# Side-chain changes at a nanobody–protein interface

The target was a nucleotidyltransferase domain-containing protein from an Alphaproteobacteria bacterium.

Target sequence: MMVEPNRYEDQPFGLPPLTIDNIRRFLMGWPEIERIEIFGSRAMGNYRYNSDIDICVWGEAIDPDLFSRIRSGLQDLPIPYKIDVVQYETISHPPFKAHIDEHGVDFFKALKMGRGE

Starting nanobody, numbered sequentially along the chain: QVKLEESGGGLVQAGGSLRLSCAASERSVVDFMMAWFRQAPGAEREFVAVIGWNGEHTYYADSVKGRFTISRDNAKVTVYLQMNNLKREDTAVYFCAVLEYVGYIGRPEEYDYWGQGTQVTVSS

This is the structural model for those sequences.
Amino acid sequence: MMVEPNRYEDQPFGLPPLTIDNIRRFLMGWPEIERIEIFGSRAMGNYRYNSDIDICVWGEAIDPDLFSRIRSGLQDLPIPYKIDVVQYETISHPPFKAHIDEHGVDFFKALKMGRGE
Amino acid sequence: QVKLEESGGGLVQAGGSLRLSCAASERSVVDFMMAWFRQAPGAEREFVAVIGWNGEHTYYADSVKGRFTISRDNAKVTVYLQMNNLKREDTAVYFCAVLEYVGYIGRPEEYDYWGQGTQVTVSS
């Protein structure tokens, strides 16, 4: 089966609009979340069709219990992708934190740019 | 443009209650976070409460926690603030605000749309 090179290449992070909508609506339900970045291959542009969605969340009010609920909710979304979630404030590995600082892409700003704003 | 219209303000005795309402002009607001801020004379606008798009998750400033309740009715595209056990320090102009994108909920500059405000005055 020959598939067009990523048929969603013009979409934010190479993801289907329905996948983006599921993630966006979920995130807008949690006021404690202050910032969301996509990192990893989908932020860098070297993803495969089925690559995971790597998400970093920020929130000073997000304790471990709340983070666990946010992560579980994202992972339970009815989408055909695996979502890996980390909280920025709890990252203790400096190279990993630096990677997010350098390559992370603000999820909502990317959606706004994709809408031609 | 999204327009926000607050109502329900007024003069109330300390210990009393008021319920504020804020109606939005655009149905798109049902997908956004809605919040209340307040501003006393000579002070900066301060965060009071915020509610997620589906009404299930809320966050409150410490000064109002346990006394104020934020809620929303997406059929009416309206957010409410039930204020109980009011104190003189609650006297302020109360503003409705909408957050279109995830951001820092306590920072007024993060909010995309604002109402004109409604005065709440708590007397002794």
């Amino acid at each position: 089966m020959m598939v067009e090179p990523n048929r969603y290449e013009d979409q934010p992070f190479g993801l289907p609009p329905l996948t983006i909508d599921n993630i966006r609506r979920f995130l807008m339900g949690w006021p404690e979340i202050e910032r969301i970045e996509i990192f990893g291959s989908r932020a860098m542009g070297n993803y495969r069709y089925n690559s995971d969605i790597d998400i970093c969340v920020w929130g000073e009010a997000i304790d471990p219990d709340l983070f666990s609920r946010i992560r579980s909710g994202l992972q339970d979304l009815p989408i055909p992708y695996k979502i890996d979630v980390v909280q920025y404030e709890t990252i203790s590995h400096p190279p990993f934190k630096a990677h997010i600082d350098e390559h992370g892409v603000d999820f909502f700003k990317a959606l706004k740019m994709g809408r031609g704003e | 443009q999204v327009k926000l219209e607050e109502s329900g303000g007024g003069l109330v005795q300390a210990g009393g209650s008021l319920r504020l309402s804020c109606a939005a002009s655009e149905r798109s607001v049902v997908d956004f976070m809605m919040a209340w801020f307040r501003q006393a004379p000579g002070a900066e606008r301060e965060f009071v409460a915020v509610i997620g798009w589906n009404g299930e998750h809320t966050y409150y400033a410490d000064s109002v926690k346990g006394r104020f309740t934020i809620s929303r009715d997406n059929a009416k595209v309206t957010v409410y603030l039930q204020m109980n056990n009011l104190k003189r320090e609650d006297t302020a102009v109360y503003f409705c605000a909408v957050l279109e994108y995830v951001g820092y909920i306590g920072r007024p500059e993060e909010y995309d749309y604002w109402g004109q405000g409604t005065q709440v005055t708590v007397s002794s």

Every structure described here was computed rather than measured, as was every gain, loss or lack of change in binding.

## CDR3 and the start of CDR2

The first design changed Tyr104 to Lys in CDR3 and was expected to be a much stronger binder than the starting nanobody. Both side chains lay against Glu34, on a strand of the target, and the binder's Tyr59 gained a contact with target Glu32. No salt bridge appeared, but a positive side chain probably suited the nearby carboxylate better than a neutral ring did. This became the working design.

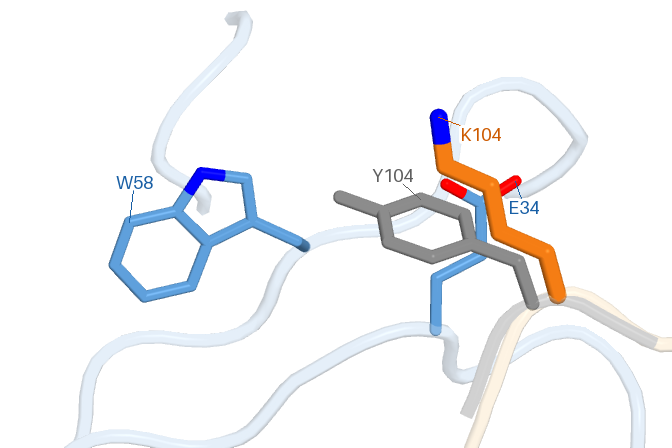
Tyr104 to Lys beside target Glu34 and Trp58, with the old side chain in gray, the new one in orange and target residues in blue. In every panel, a dashed line is a polar contact in that particular model; some don't hold up in repeat predictions, and the text doesn't count them.

With Val102 changed to His, also in CDR3, predicted binding was much weaker. Valine had rested against target Ile33, Arg35 and Phe108. Histidine formed hydrogen bonds to the target backbone at Leu27 and Trp30 and reached Met28 and Ile36, while losing Arg35. The added contacts brought no benefit, perhaps because a larger, polar ring fitted poorly in this mostly hydrophobic site.

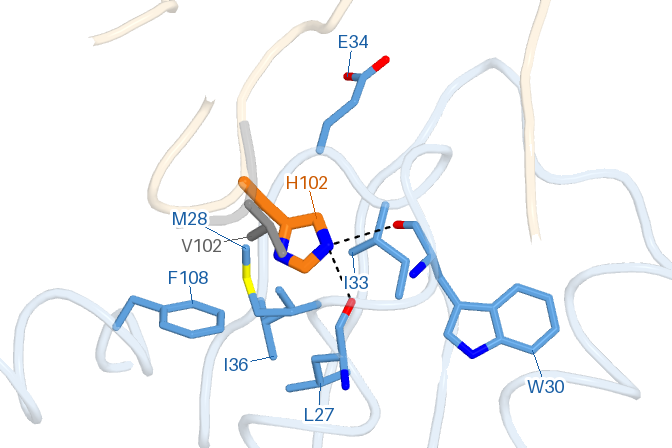
Val102 to His among target Leu27, Met28, Trp30, Ile33, Glu34, Ile36 and Phe108.

Changing Ile51 to Leu in CDR2 made the nanobody far less likely to bind, by the model. Isoleucine had only grazed target Pro31, and leucine held no consistent contact. Binder Asp31 and Glu100 gained salt bridges to target Arg24 and Arg115, respectively, but binder Trp53 lost its hydrogen bond to the backbone of target Arg25. Ile51 may have helped to position the loop carrying Trp53.

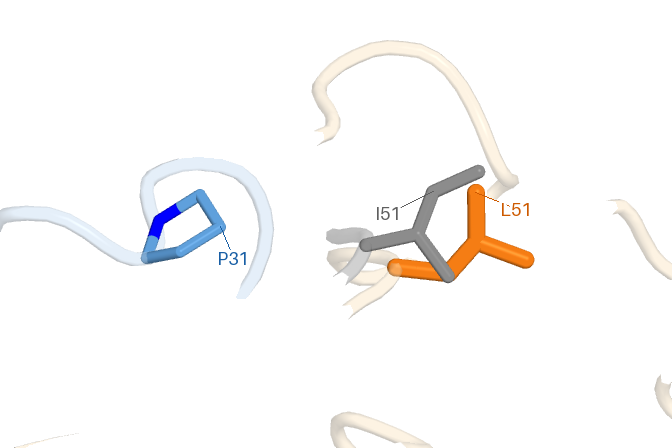
Ile51 to Leu near target Pro31.

The change of Leu99 to Gln in CDR3 was expected to hurt considerably. Either residue made only marginal contact with target Met28, yet the binder's His57, Tyr59 and Val102 lost contacts with target Gly29, Glu32 and Arg35, respectively. Such scattered losses suggested that the hydrophobic leucine supported the shape of the binding loops.

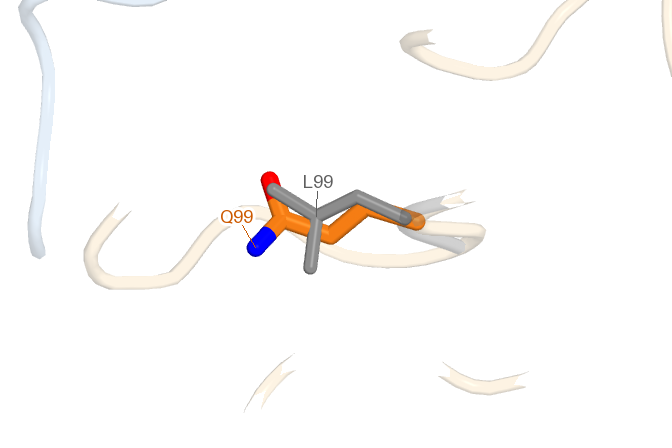
Leu99 to Gln, with no target residue near enough to be drawn.

The next design combined Gly52 to Arg in CDR2 with Ile105 to Val in CDR3, and its predicted binding was much weaker. The model could not place it reliably on the target. Gly52 had sat at the edge of contact with target Met28, Gly29 and Pro31, while Ile105 had leaned on Pro31. Crowding by arginine and lost packing from the shorter valine were both plausible, and could not be told apart.

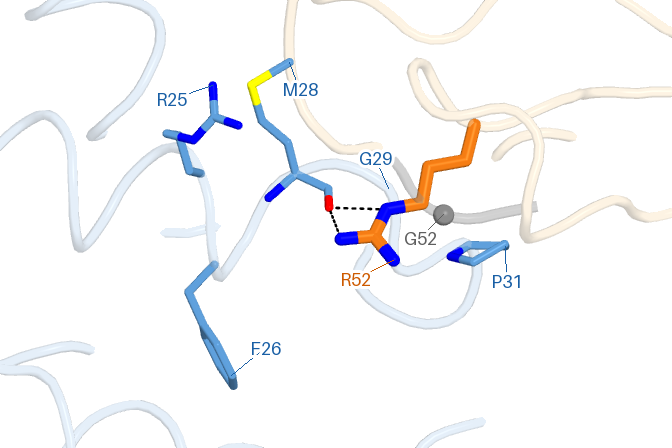
Gly52 to Arg near target Arg25, Phe26, Met28, Gly29 and Pro31.

Changing Gly103 to Lys in CDR3 gave a design expected to be a far weaker binder. Like glycine, the lysine only brushed target Ile33 and Glu34, and it formed no salt bridge. Binder Tyr59 also lost its contact with target Glu32. A positive charge near Glu34 was therefore not sufficient, and the loop may have needed glycine's backbone freedom here.

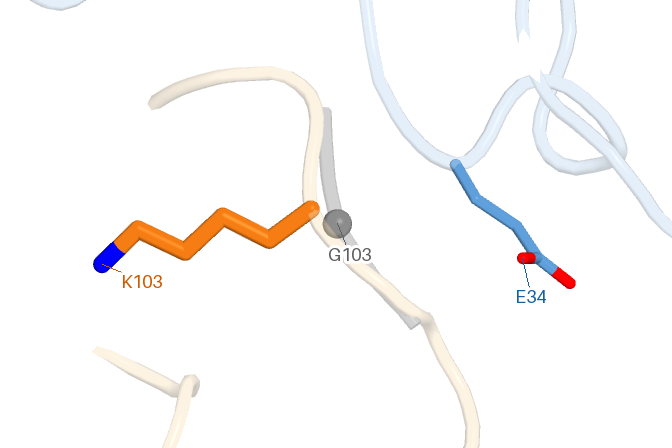
Gly103 to Lys beside target Glu34.

When Lys104 was changed to Asn, the model found binding much less likely. The shorter, neutral side chain scarcely reached target Glu34, and binder Tyr59 again lost touch with target Glu32. Taken with the original tyrosine, this suggested that position 104 benefited from both reach and positive charge.

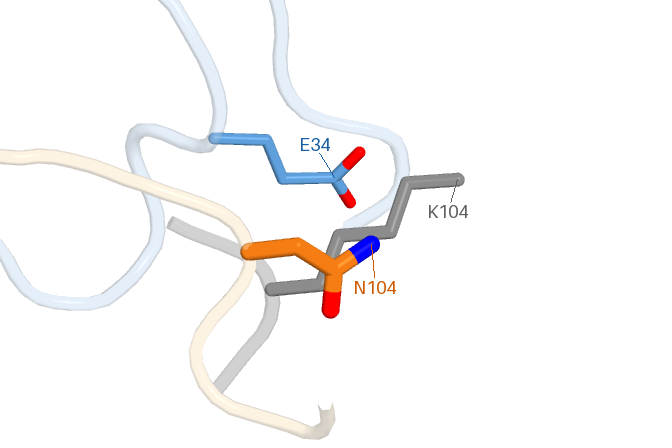
Lys104 to Asn beside target Glu34.

Predicted binding was also much weaker after Val102 was changed to Tyr. No dependable arrangement of the complex emerged, so nothing could be said about what replaced valine's contacts with target Ile33, Arg35 and Phe108. Since histidine had also fared poorly, the site seemed to prefer a compact aliphatic group to a ring.

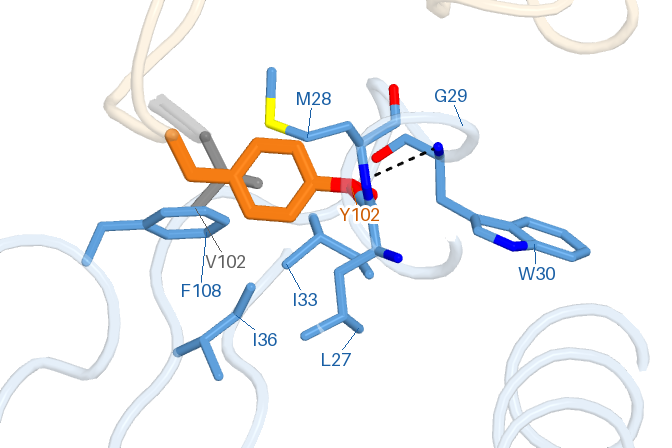
Val102 to Tyr among target Leu27, Met28, Gly29, Trp30, Ile33, Ile36 and Phe108.

A pair of CDR3 changes, Tyr101 to His and Gly103 to Pro, was expected to hurt severely. Tyr101 had lain against target Phe108 and Lys112, and Gly103 close to Ile33 and Glu34, but the new design could not be positioned with confidence. Proline could have constrained the loop, or histidine could have covered less of Phe108, and neither change could be blamed alone. The working design still carried only Lys104 as a change.

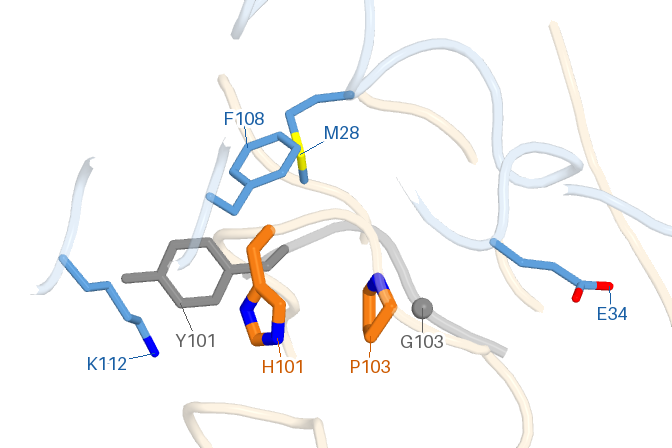
Tyr101 to His and Gly103 to Pro near target Met28, Glu34, Phe108 and Lys112.

## CDR1 and the length of CDR2

Changing Asp31 to Glu in CDR1 together with His57 to Arg in CDR2 produced a design expected to be a stronger binder. The longer acid at 31 shifted its salt bridge along a target helix, from Arg25 to Arg24. His57 had contacted target Gly29 and Trp30, whereas arginine kept Trp30 and formed a salt bridge with Glu32, although it also came near the like-charged Arg69. Binder Tyr59 lost its own contact with Glu32. The new charge pairings offered a reasonable explanation, but their shares were unknown. Both changes entered the working design.

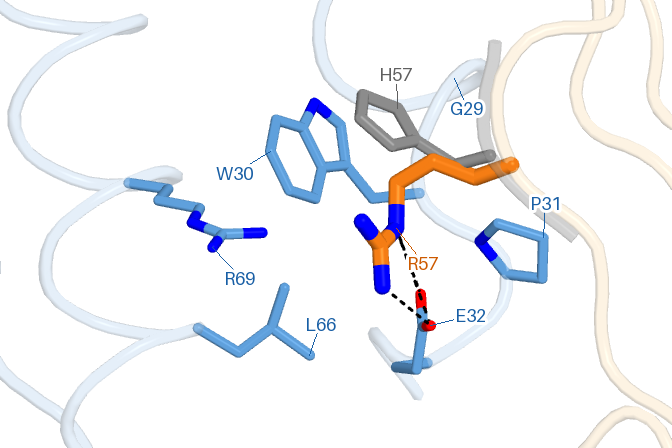
His57 to Arg near target Gly29, Trp30, Pro31, Glu32, Leu66 and Arg69.

Predicted binding was essentially unchanged by Phe32 to Asp in CDR1. Phenylalanine had been in slight contact with target Met28, while aspartate formed a salt bridge to Arg24. The neighboring binder Glu31 moved its own bridge from Arg24 to Arg25, and both it and binder Glu100 gained backbone hydrogen bonds involving target Arg24. The extra acid may largely have redistributed existing interactions, and Phe32 was retained.

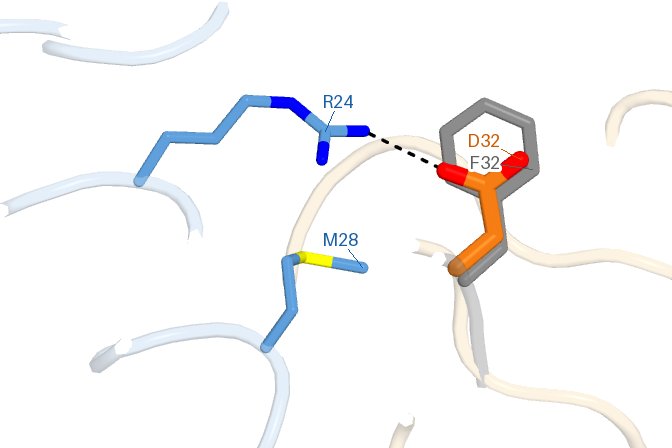
Phe32 to Asp beside target Arg24 and Met28.

A design changing Arg57 to Leu was far less likely to bind, by the model, which found no convincing placement for it. Leucine avoided any repulsion from target Arg69 but could not reproduce the salt bridge to Glu32. A purely hydrophobic side chain appeared ill suited to this charged edge of the site.

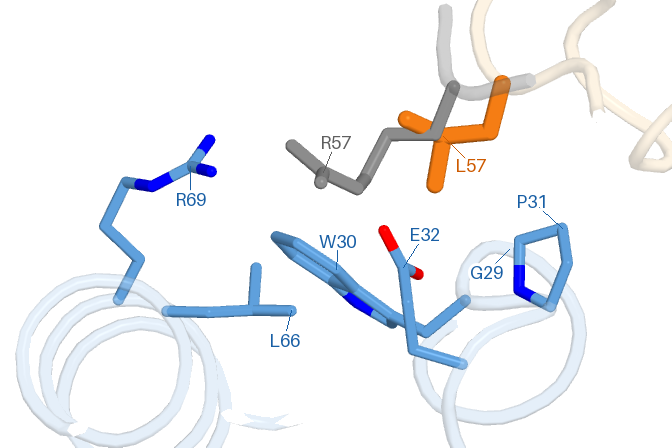
Arg57 to Leu near target Trp30, Pro31, Glu32 and Arg69.

The CDR2 change Asn54 to Leu was expected to yield a much weaker binder. Asparagine had just skimmed target Gly29, and leucine made no lasting contact. So small a difference did not explain the result, although asparagine often stabilizes turns that leucine fits poorly.

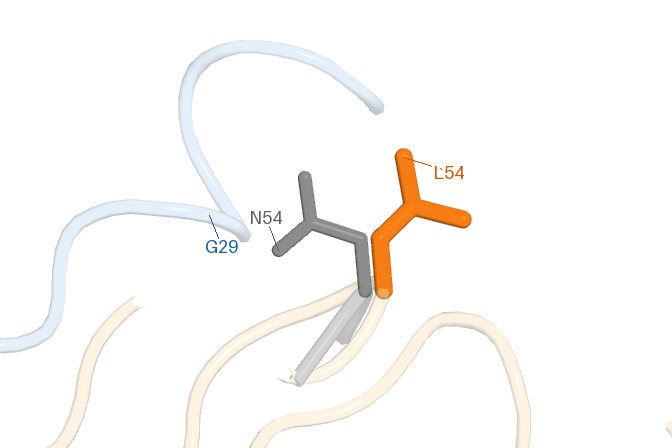
Asn54 to Leu near target Gly29.

With Trp53 changed to Phe and Arg57 returned to His, predicted binding was weaker. Phenylalanine preserved the packing against target Arg25 and Met28 and the main-chain hydrogen bond with Met28. Lacking the indole NH, it lost the hydrogen bond to the backbone of Arg25. Histidine regained target Gly29 but gave up the salt bridge to Glu32. Elsewhere, binder Glu31 added a bridge to target Arg25, Tyr59 recovered target Glu32, and Val102 lost target Leu27. Either missing polar interaction at 53 or 57 could have contributed to the decline.

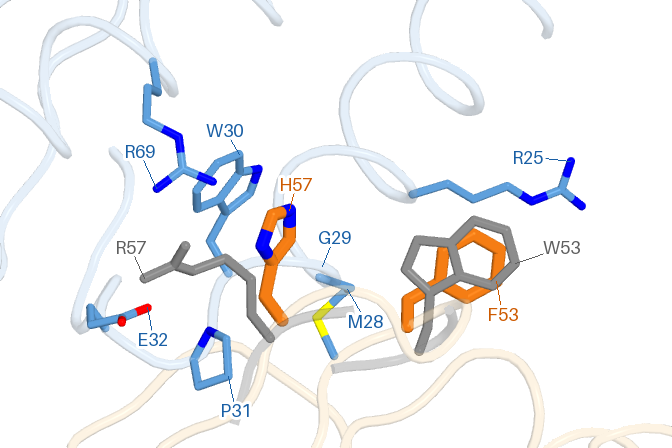
Trp53 to Phe and Arg57 to His along target Arg25, Met28, Gly29, Trp30, Pro31, Glu32 and Arg69.

Changing Gly52 to Leu was expected to hurt greatly, and left the complex without a reliable structure. Glycine had allowed CDR2 to pass close to target Met28, Gly29 and Pro31. This single change implied that there was little room for a bulky side chain, consistent with the earlier design containing Arg52.

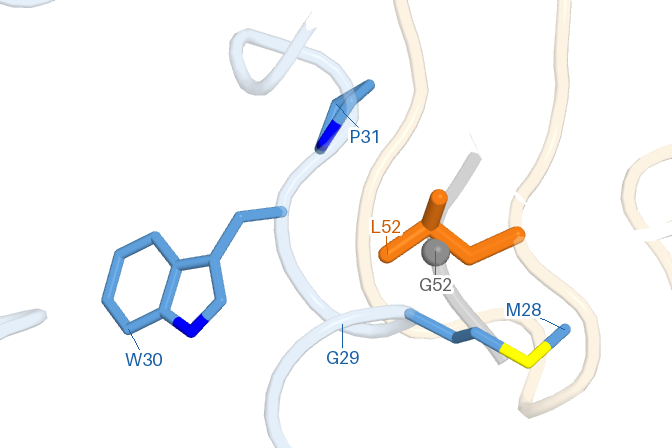
Gly52 to Leu near target Met28, Gly29, Trp30 and Pro31.

## CDR3 and the far side of CDR2

Changing Tyr101 to Arg in CDR3 made the nanobody more likely to bind, by the model. Arginine lay against target Phe108 as tyrosine had, while binder Glu31 added a salt bridge to target Arg25 and Val102 gained contact with target Glu34. A guanidinium group can interact favorably with an aromatic face, though the contacts did not establish this as the cause. Arg101 was carried into the working design.

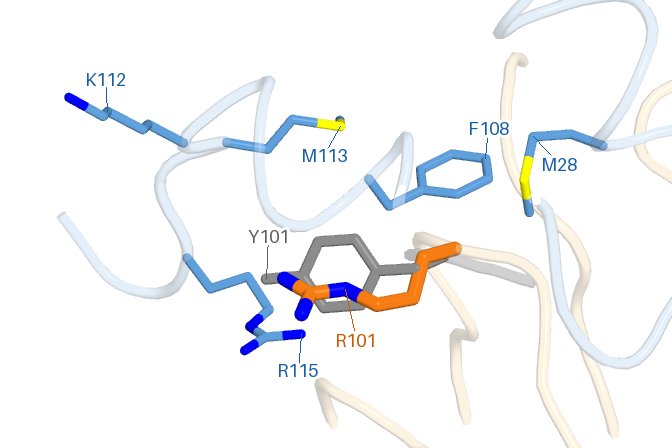
Tyr101 to Arg near target Met28, Phe108, Lys112, Met113 and Arg115.

The change of Tyr59 to Phe in CDR2 was expected neither to help nor to hurt appreciably. In the working design, the tyrosine touched and hydrogen-bonded to target Glu32, whereas phenylalanine had no persistent contact. That interaction thus seemed dispensable, possibly because binder Arg57 already engaged the same carboxylate. Tyr59 was kept.

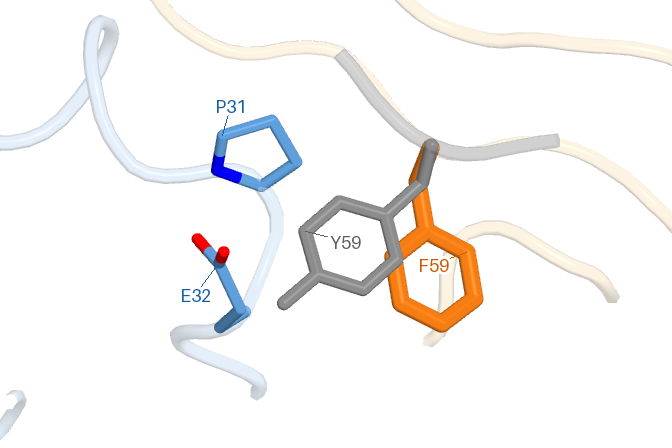
Tyr59 to Phe near target Pro31 and Glu32.

Combining Arg57 to Ile with Glu100 to Asp in CDR3 led to much weaker predicted binding. Isoleucine maintained contact with target Trp30 and Pro31 but lost the salt bridge to Glu32. Glu100 had lightly touched target Met28, Phe108, Met113 and Gly114, while aspartate paired with Lys112. Binder Trp53 also gained contact with target Gly29. The result echoed that of Leu57, although a cost from Asp100 could not be excluded.

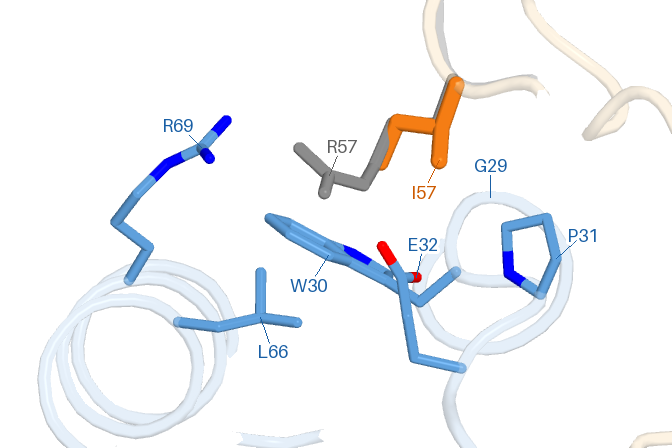
Arg57 to Ile near target Trp30, Pro31, Glu32 and Arg69.

## The interface as a whole

The best design overall carried Asp31 to Glu, His57 to Arg, Tyr101 to Arg and Tyr104 to Lys. It was expected to be a much stronger binder than the starting nanobody, and its interface was modelled with confidence.

Final sequence: QVKLEESGGGLVQAGGSLRLSCAASERSVVEFMMAWFRQAPGAEREFVAVIGWNGERTYYADSVKGRFTISRDNAKVTVYLQMNNLKREDTAVYFCAVLERVGKIGRPEEYDYWGQGTQVTVSS

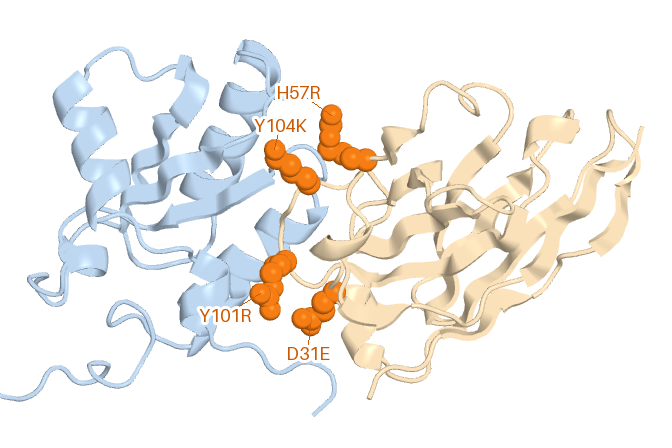
The whole final complex, with the target in pale blue, the binder in pale orange and the side chains that differ from the start as orange spheres.

The predictions favored a hydrophobic center bordered by complementary charges. At the center, binder Met33, Val50 and Ile105 surrounded target Pro31, and Trp53 covered Arg25 and Met28 while hydrogen-bonding to their backbone. Position 102 was best served by the compact valine, set against target Leu27, Ile33, Glu34, Arg35 and Phe108.

At the border, the favored arrangement placed an acid at binder position 31 opposite target Arg24 and Arg25, and long, positive side chains at 57 and 104 opposite Glu32 and Glu34. Arginine was preferred to tyrosine at 101, against target Phe108. Position 32 tolerated aspartate and position 59 tolerated phenylalanine, without clear benefit.

The predictions argued against rings at 102, aliphatic side chains at 57, a short neutral residue at 104, and replacing the glycines at 52 and 103. They also favored keeping Ile51, Asn54 and Leu99, which had little direct contact with the target but may have held the loops in shape.